The binder covers a surface where a helix lies alongside short strands and loops, mixing aromatic and charged side chains with exposed backbone. This surface belongs to a HicB-like antitoxin domain-containing protein from Eubacteriales, possibly shown here as a single domain.

Target sequence: MSLRFEEFLSPLPTGGLEGEIKVGIRVQVHEDTEDGGFYAVTPDVPGCASRGSTKEEAVENFKEAIRFFLIENAH

Starting nanobody: DVQLVESGGGLVHPGGSLRLSCAASGRTFSINLVGWFRQAPGKDREFVAAINLSDGSTYYADSVQGRFTISRDNDKNSVYLQMNSLKPEDTAVYYCAASQIFFQPEREEIYRYWGRGTQVTVSS

Co-folded model of the target and the binder:
């Protein structure tokens, strides 16, 4: 598992930095033609997945799974 | 929009078996994960077992590994927990839970829907 980071940092008057660090996570959404609905998976975080009634719902639920991954694995 | 109803609890002697059922209704197409948790009096609720409904993968707490089996029926509207070789320590209220997401299935925080629970008592 390897996360892709992008940084958008600017100098502070104190000599430090401030800004944003963004994480790129690929998502693939598939229709489940046998059982109905849609599911989302990622090659970047194998422990995260989701389902939804629509593609959009599957993506929204996928973001929730990623939030758990990022927050709960930050120790 | 998803309702879960547990059944199959009861009183059993040590070494016995029970099968719990979790029936789901409502918007079940969005459910990706079903799990079982249990809570004994005076203790925190703990993870027992879970099944990923997308790929069929199963997960168990160490304390039940080899004794309990989680499975689903073909229409995916019911999930079962077969409990064998039951011990007094397995006495608890057992809850079925479900989520639209899959992530670390032992964590209760990811489960959005919860049943009311069914009592399992293992006693002489």
């Amino acid at each position: 598992m390897s996360l892709r980071f992008e940084e958008f940092l600017s100098p502070l008057p104190t000599g430090g930095l401030e800004g944003e660090i963004k994480v790129g996570i690929r998502v693939q959404v598939h229709e489940d033609t046998e059982d109905g609905g849609f599911y989302a998976v990622t090659p970047d975080v194998p422990g995260c997945a989701s389902r939804g009634s629509t593609k959009e719902e599957a993506v929204e639920n996928f973001k929730e799974a990623i939030r758990f991954f990022l927050i709960e694995n930050a120790h | 929009d998803v309702q879960l109803v547990e059944s199959g609890g009861g009183l059993v002697h040590p070494g016995g078996s029970l099968r719990l059922s979790c029936a789901a209704s409502g918007r079940t197409f969005s459910i990706n994960l079903v799990g079982w948790f249990r809570q004994a009096p005076g203790k925190d609720r703990e993870f027992v077992a879970a099944i990923n409904l997308s790929d069929g993968s199963t997960y168990y707490a160490d304390s039940v590994q080899g004794r309990f089996t989680i499975s689903r029926d073909n229409d995916k509207n019911s999930v079962y927990l077969q409990m064998n070789s039951l011990k007094p320590e397995d006495t608890a209220v057992y809850y079925c839970a479900a989520s639209q997401i899959f992530f670390q299935p032992e964590r209760e925080e990811i489960y959005r829907y919860w049943g009311r629970g069914t009592q399992v008592t293992v006693s002489s």

Every structure and binding outcome here is predicted from models of the complex, and none is measured. Nanobody residues are numbered sequentially along the chain, and its three binding loops are CDR1, CDR2 and CDR3. Each design makes replacements in the reference, the best binder so far. The first reference is the starting nanobody, which the models cannot place reliably on the target, so its contacts are unknown.

Q: Could you tell me whether changing serine 30 to valine, in CDR1, is likely to hurt the interaction?

A: No, predicted binding stays about the same. Trading a hydroxyl for a small hydrophobic branch leaves the placement uncertain, and the serine stays.

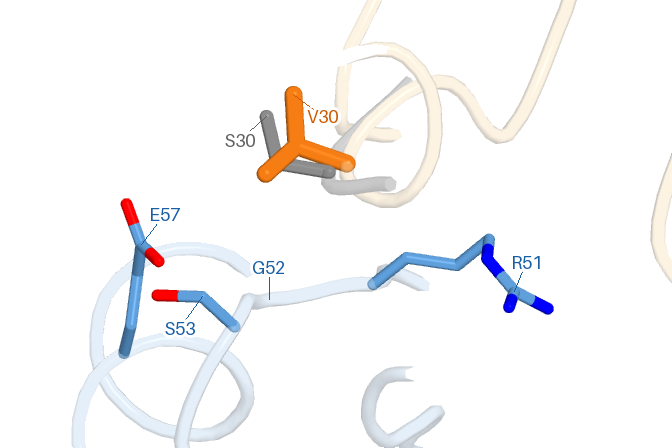
Serine 30 to valine near target Arg51, Gly52 and Ser53, with the old side chain gray, the new one orange and target residues blue. In every panel, a dashed line is a polar contact in that particular model; the description keeps to bonds found in a majority of the models.

Q: If we change arginine 27 to glutamine in CDR1 and phenylalanine 103 to threonine in CDR3, do we lose affinity?

A: Yes, predicted affinity falls, and neither replacement is kept. A positive charge and an aromatic ring disappear together, so either loss could be responsible.

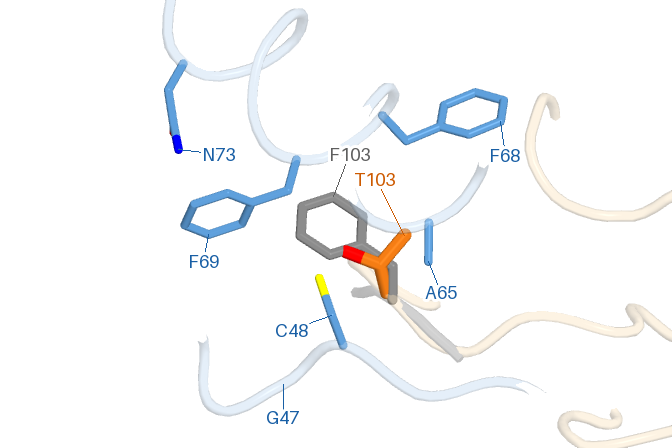
Phenylalanine 103 to threonine, with target Cys48, Phe68 and Phe69.

Q: Would changing isoleucine 101 to tyrosine, in CDR3, help or hurt?

A: It is predicted to hurt, so the isoleucine remains. A long, hydroxyl-tipped ring may fit less well than a compact aliphatic group, though there are no dependable contacts to confirm this.

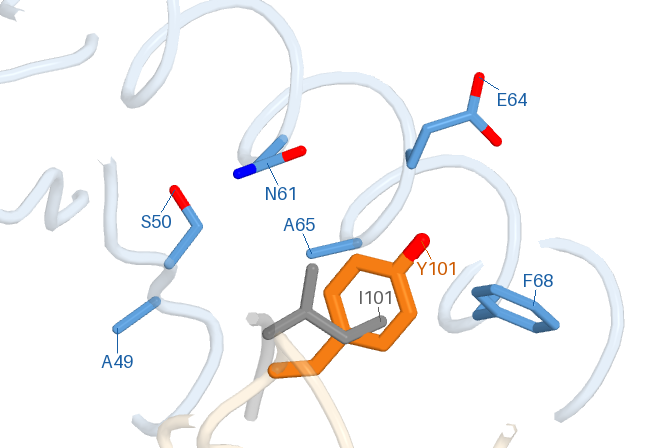
Isoleucine 101 to tyrosine, with target Asn61, Glu64, Ala65 and Phe68.

Q: Is changing phenylalanine 103 to isoleucine, on its own, likely to hurt the interaction?

A: Yes, it likely does, and the reference stands. Both side chains are hydrophobic, which suggests that the ring's size or flat shape also matters.

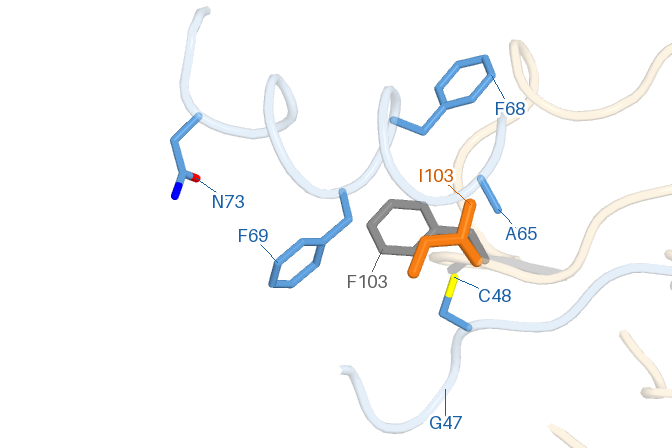
Phenylalanine 103 to isoleucine, with target Cys48, Ala65, Phe68 and Phe69.

Q: If we change phenylalanine 103 to alanine and arginine 107 to asparagine, both in CDR3, do we lose affinity?

A: Yes, computed affinity drops, and the pair is discarded. The result agrees with a need for the ring, but the lost charge could also contribute.

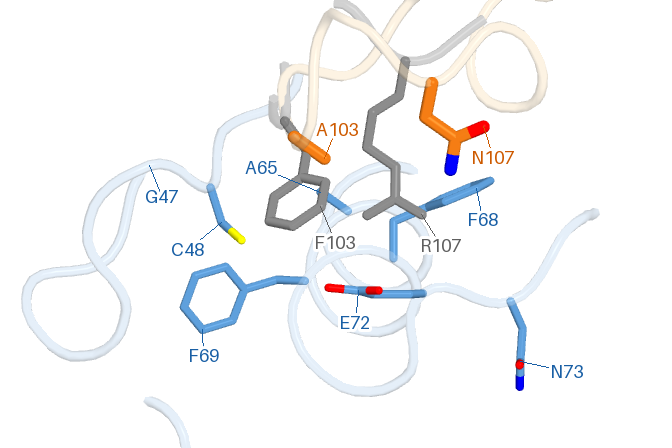
Phenylalanine 103 to alanine and arginine 107 to asparagine, with target Phe68, Phe69 and Glu72.

Q: Would changing isoleucine 110 to tryptophan, in CDR3, help or hurt?

A: It hurts in the prediction and is dropped. The large indole may be hard to accommodate, but the complex is too uncertain to show where.

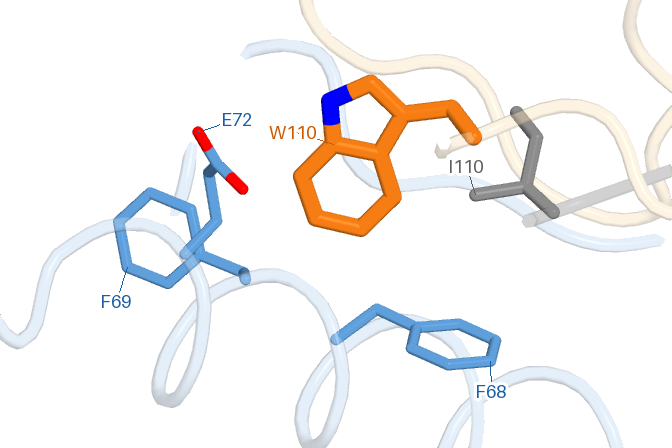
Isoleucine 110 to tryptophan, with target Phe68, Phe69 and Glu72.

Q: Could you say whether changing serine 30 to glutamate is likely to weaken the interaction?

A: No, it probably stays much the same, and the reference is unchanged. While the binder lacks a settled position, a negative charge here matters as little as valine does.

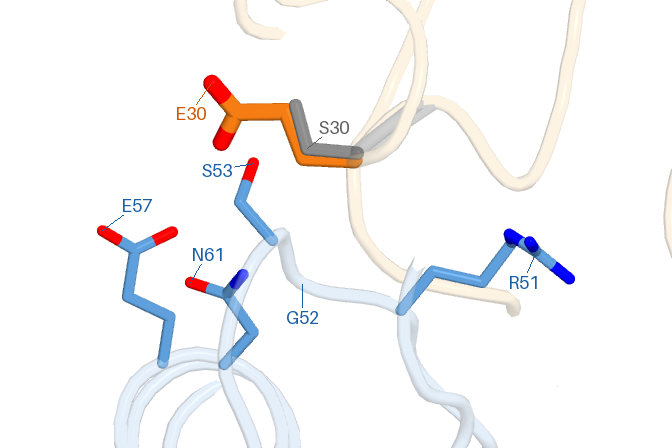
Serine 30 to glutamate, with target Arg51, Ser53 and Glu57.

Q: If we change isoleucine 31 to threonine in CDR1 and isoleucine 101 to histidine in CDR3, do we lose affinity?

A: Yes, modelled affinity falls, so both isoleucines stay. Each replacement makes a hydrophobic position more polar. Histidine may share tyrosine's difficulty at 101, but its effect cannot be separated from the threonine's.

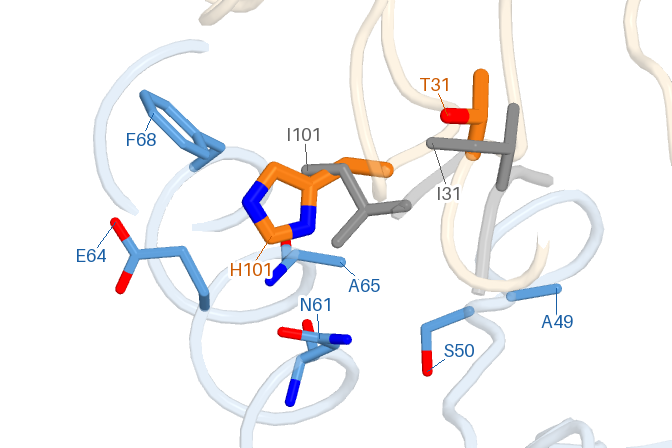
Isoleucine 31 to threonine and isoleucine 101 to histidine, with target Ala49, Ser50, Asn61 and Phe68.

Q: Would changing phenylalanine 102 to tyrosine, in CDR3, help or hurt?

A: Neither, really, according to the prediction. The ring is preserved and the added hydroxyl seems tolerated, but the reference keeps its phenylalanine.

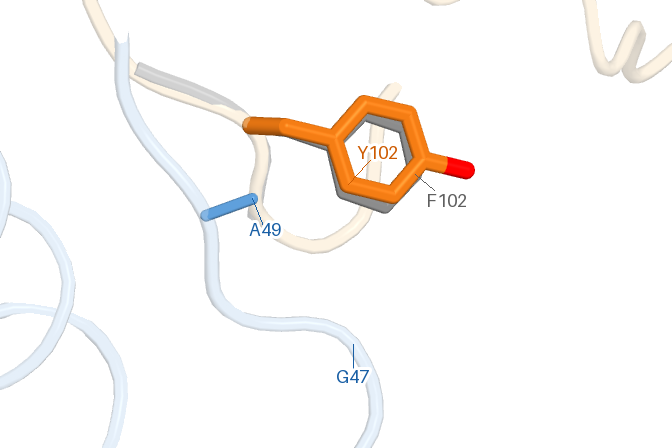
Phenylalanine 102 to tyrosine, with target Gly47 and Ala49.

Q: Are phenylalanine 103 to arginine and isoleucine 110 to tyrosine, made together, likely to hurt the interaction?

A: Yes, they likely hurt it, and both are left behind. One swaps a ring for a charge and the other adds bulk. Each position has already suffered from a single replacement, so either could be the cause.

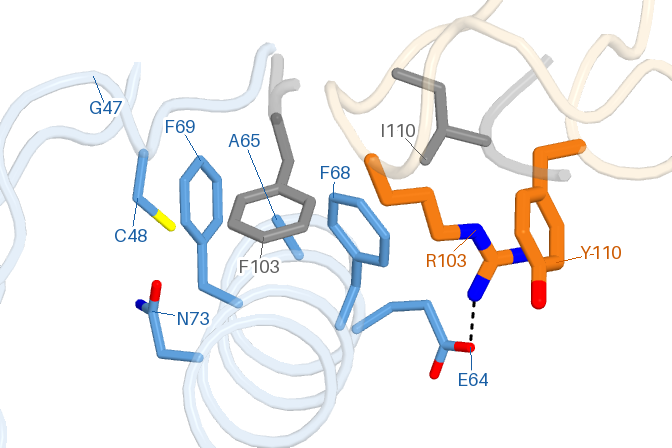
Phenylalanine 103 to arginine and isoleucine 110 to tyrosine, with target Glu64, Phe68 and Phe69.

Q: If we change phenylalanine 29 to aspartate, in CDR1, do we lose affinity?

A: No, we gain predicted affinity, and this design becomes the reference. The binder now has a credible position. Asp29 rests against the target's Gly37 and Ser53, hydrogen bonds to that serine, and makes a backbone hydrogen bond to target Arg51. A short hydrogen-bond acceptor probably suits this polar spot better than a bulky hydrophobic ring.

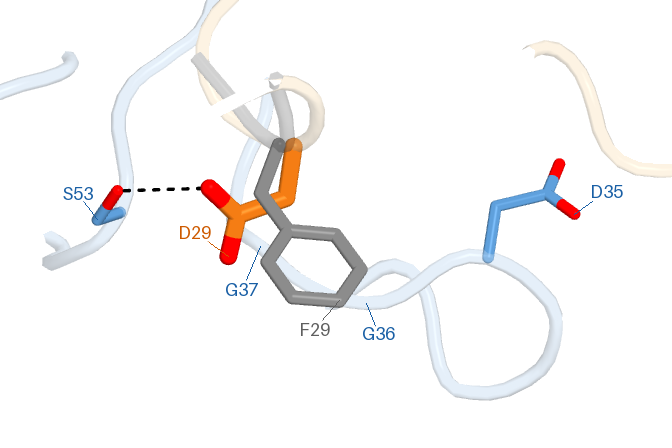
Phenylalanine 29 to aspartate, with target Asp35, Gly36, Gly37 and Ser53.

Q: Asn32, in CDR1, lies against the target's Ser50 and Arg51. Would changing asparagine 32 to alanine help or hurt?

A: It helps greatly in the prediction, giving a new reference. Ala32 touches the same two residues, while the binder's Gln100 gains a hydrogen bond to target Glu57. A methyl group may let the loop sit more snugly on the strand without burying a polar amide, although the contacts alone hardly explain so large a gain.

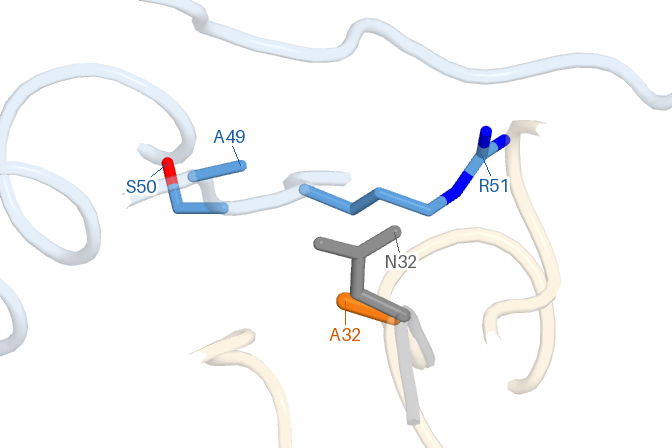
Asparagine 32 to alanine, with target Ala49, Ser50 and Arg51.

Q: In CDR2, Ser54 hydrogen bonds to target Arg51. In CDR3, Gln100 pairs backbone to backbone with that arginine, hydrogen bonds to target Glu57 and touches target Asn61. Are serine 54 to isoleucine and glutamine 100 to asparagine likely to hurt the interaction?

A: No, together they should actually help, and both enter the reference. Ile54 gives up the hydrogen bond but packs against the target's Tyr39, Ala49, Ser50 and Arg51. The shorter Asn100 keeps the backbone pairing and the Asn61 contact while losing the bond to Glu57. The binder's Phe103 also loses touch with target Glu72. Broader packing may outweigh these losses, but neither replacement is tested alone.

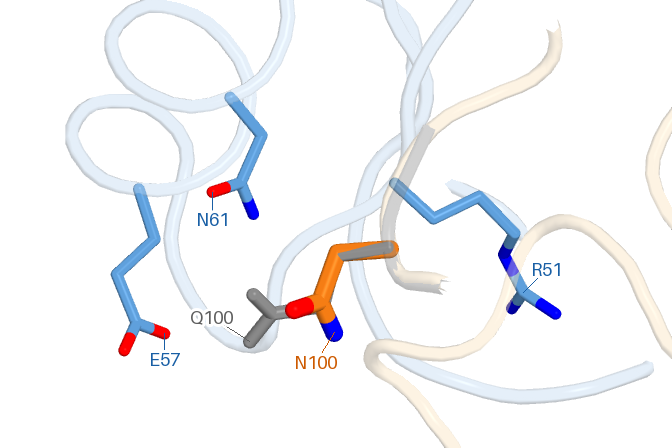
Glutamine 100 to asparagine, with target Arg51, Glu57 and Asn61.

Q: The binder's Ser30 now sits against target Gly52. If we change serine 30 to phenylalanine, do we lose affinity?

A: Yes, predicted affinity falls, so the serine stays. Phe30 still touches only Gly52, and a new hydrogen bond from the binder's Asn100 to target Asn61 does not rescue the design. The ring may be too bulky for a spot that offers it no further partners. The smaller valine and glutamate are neutral, though in a binder that lacks a settled position.

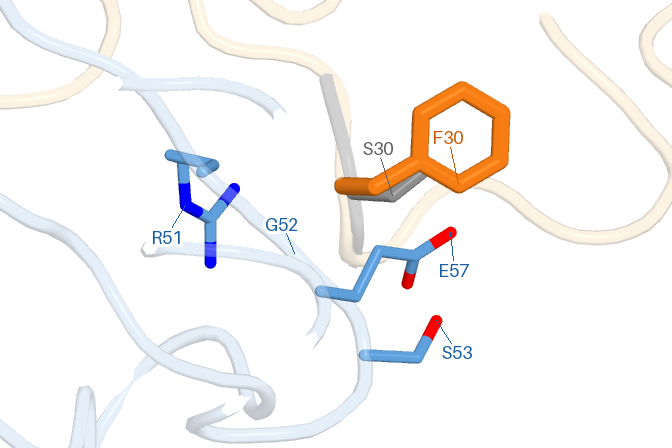
Serine 30 to phenylalanine, with target Arg51, Gly52, Ser53 and Glu57.

Q: Glu109, in CDR3, leans on target Phe68. Would changing glutamate 109 to threonine help or hurt?

A: Neither, as modelled, and the reference holds. Thr109 only grazes the target's Phe68 and Glu72. Losing both charge and reach makes little difference, which suggests that this position contributes little.

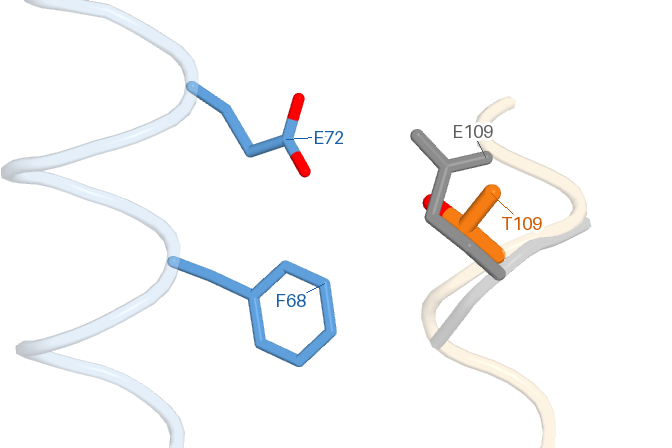
Glutamate 109 to threonine, with target Phe68 and Glu72.

Q: The binder's Asn100 pairs with the backbone of target Arg51 and touches target Asn61. Its Phe102 packs on the target's Gly47 and Ala49 and pairs with the Ala49 backbone. Could you tell me whether asparagine 100 to tryptophan plus phenylalanine 102 to glutamine is likely to hurt?

A: Yes, it likely hurts badly, and both are rejected. The two backbone pairings survive, and Trp100 keeps the Asn61 contact and even adds a hydrogen bond to target Glu64. Gln102 still touches Ala49 but loses Gly47. Crowding at 100, loss of the flat ring at 102, or both could account for the drop.

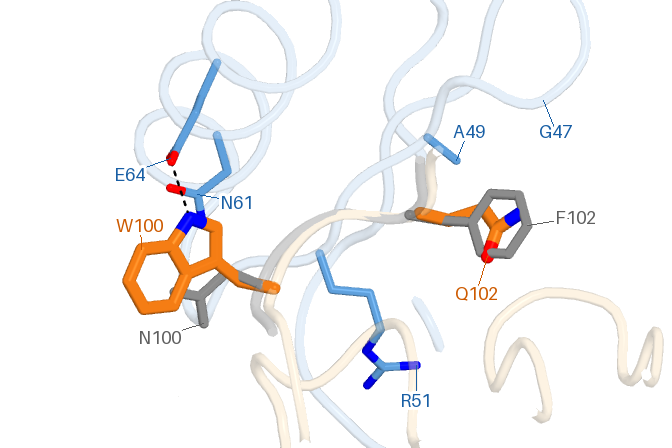
Asparagine 100 to tryptophan and phenylalanine 102 to glutamine, with target Gly47, Ala49, Arg51, Asn61 and Glu64.

Q: The binder's Ala32 nestles against the target's Ser50 and Arg51. If we change alanine 32 to proline, do we lose affinity?

A: Yes, computed affinity declines, and the alanine is retained. Pro32 keeps both contacts, but the binder's Ile31 loses its backbone hydrogen bond to Arg51, and its Ile54 comes away from target Ala49 and Ser50. Proline restricts the backbone and lacks an amide hydrogen, so it probably disturbs the loop's fit against the strand.

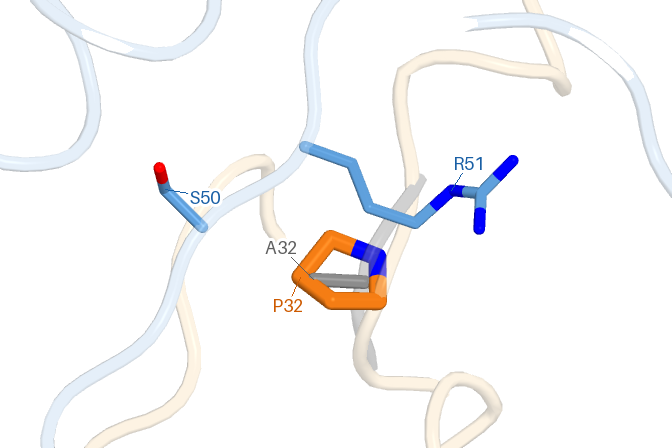
Alanine 32 to proline, with target Ser50 and Arg51.

The best design overall carries phenylalanine 29 to aspartate, asparagine 32 to alanine, serine 54 to isoleucine and glutamine 100 to asparagine. It is predicted to bind far better than the start, with moderate confidence in the modelled interface.

Final nanobody: DVQLVESGGGLVHPGGSLRLSCAASGRTDSIALVGWFRQAPGKDREFVAAINLIDGSTYYADSVQGRFTISRDNDKNSVYLQMNSLKPEDTAVYYCAASNIFFQPEREEIYRYWGRGTQVTVSS

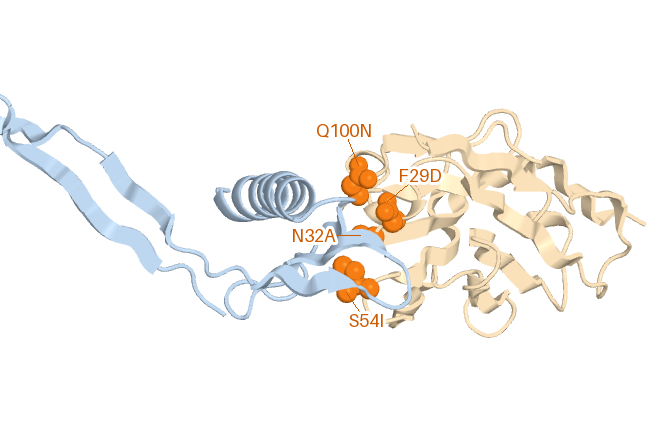
The whole final complex, with the target pale blue, the binder pale orange and side chains that differ from the start as orange spheres.

Along the target's stretch from Ala49 to Ser53, the predictions favor a close fit with backbone hydrogen bonds, supplied by binder positions 29, 31, 100 and 102. They favor a short acceptor such as aspartate at 29, a modest side chain at 30 and alanine at 32. Isoleucine at 54, reaching target Tyr39, and asparagine at 100 are favored as a pair. Position 102 appears to accept phenylalanine or tyrosine.

On the target's helix, the models favor hydrophobic side chains of particular shapes. The binder's Ile101 lies against Asn61, Glu64, Ala65 and Phe68, its Phe103 meets Phe68, Phe69 and the nearby loop residue Cys48, and its Ile110 also packs on Phe68. Three binder arginines form salt bridges with target acids: Arg27 with Glu57, framework Arg72 with Asp35, and Arg107 with Glu72. None of these arginines is tested alone, so their individual worth is uncertain.

The predictions argue against giving up the ring at 103, placing aromatic bulk at 30, 101 or 110, using proline at 32, and combining tryptophan at 100 with glutamine at 102. They favor a snug fit to the strand and well-shaped packing around target Phe68 over simply adding hydrogen bonds.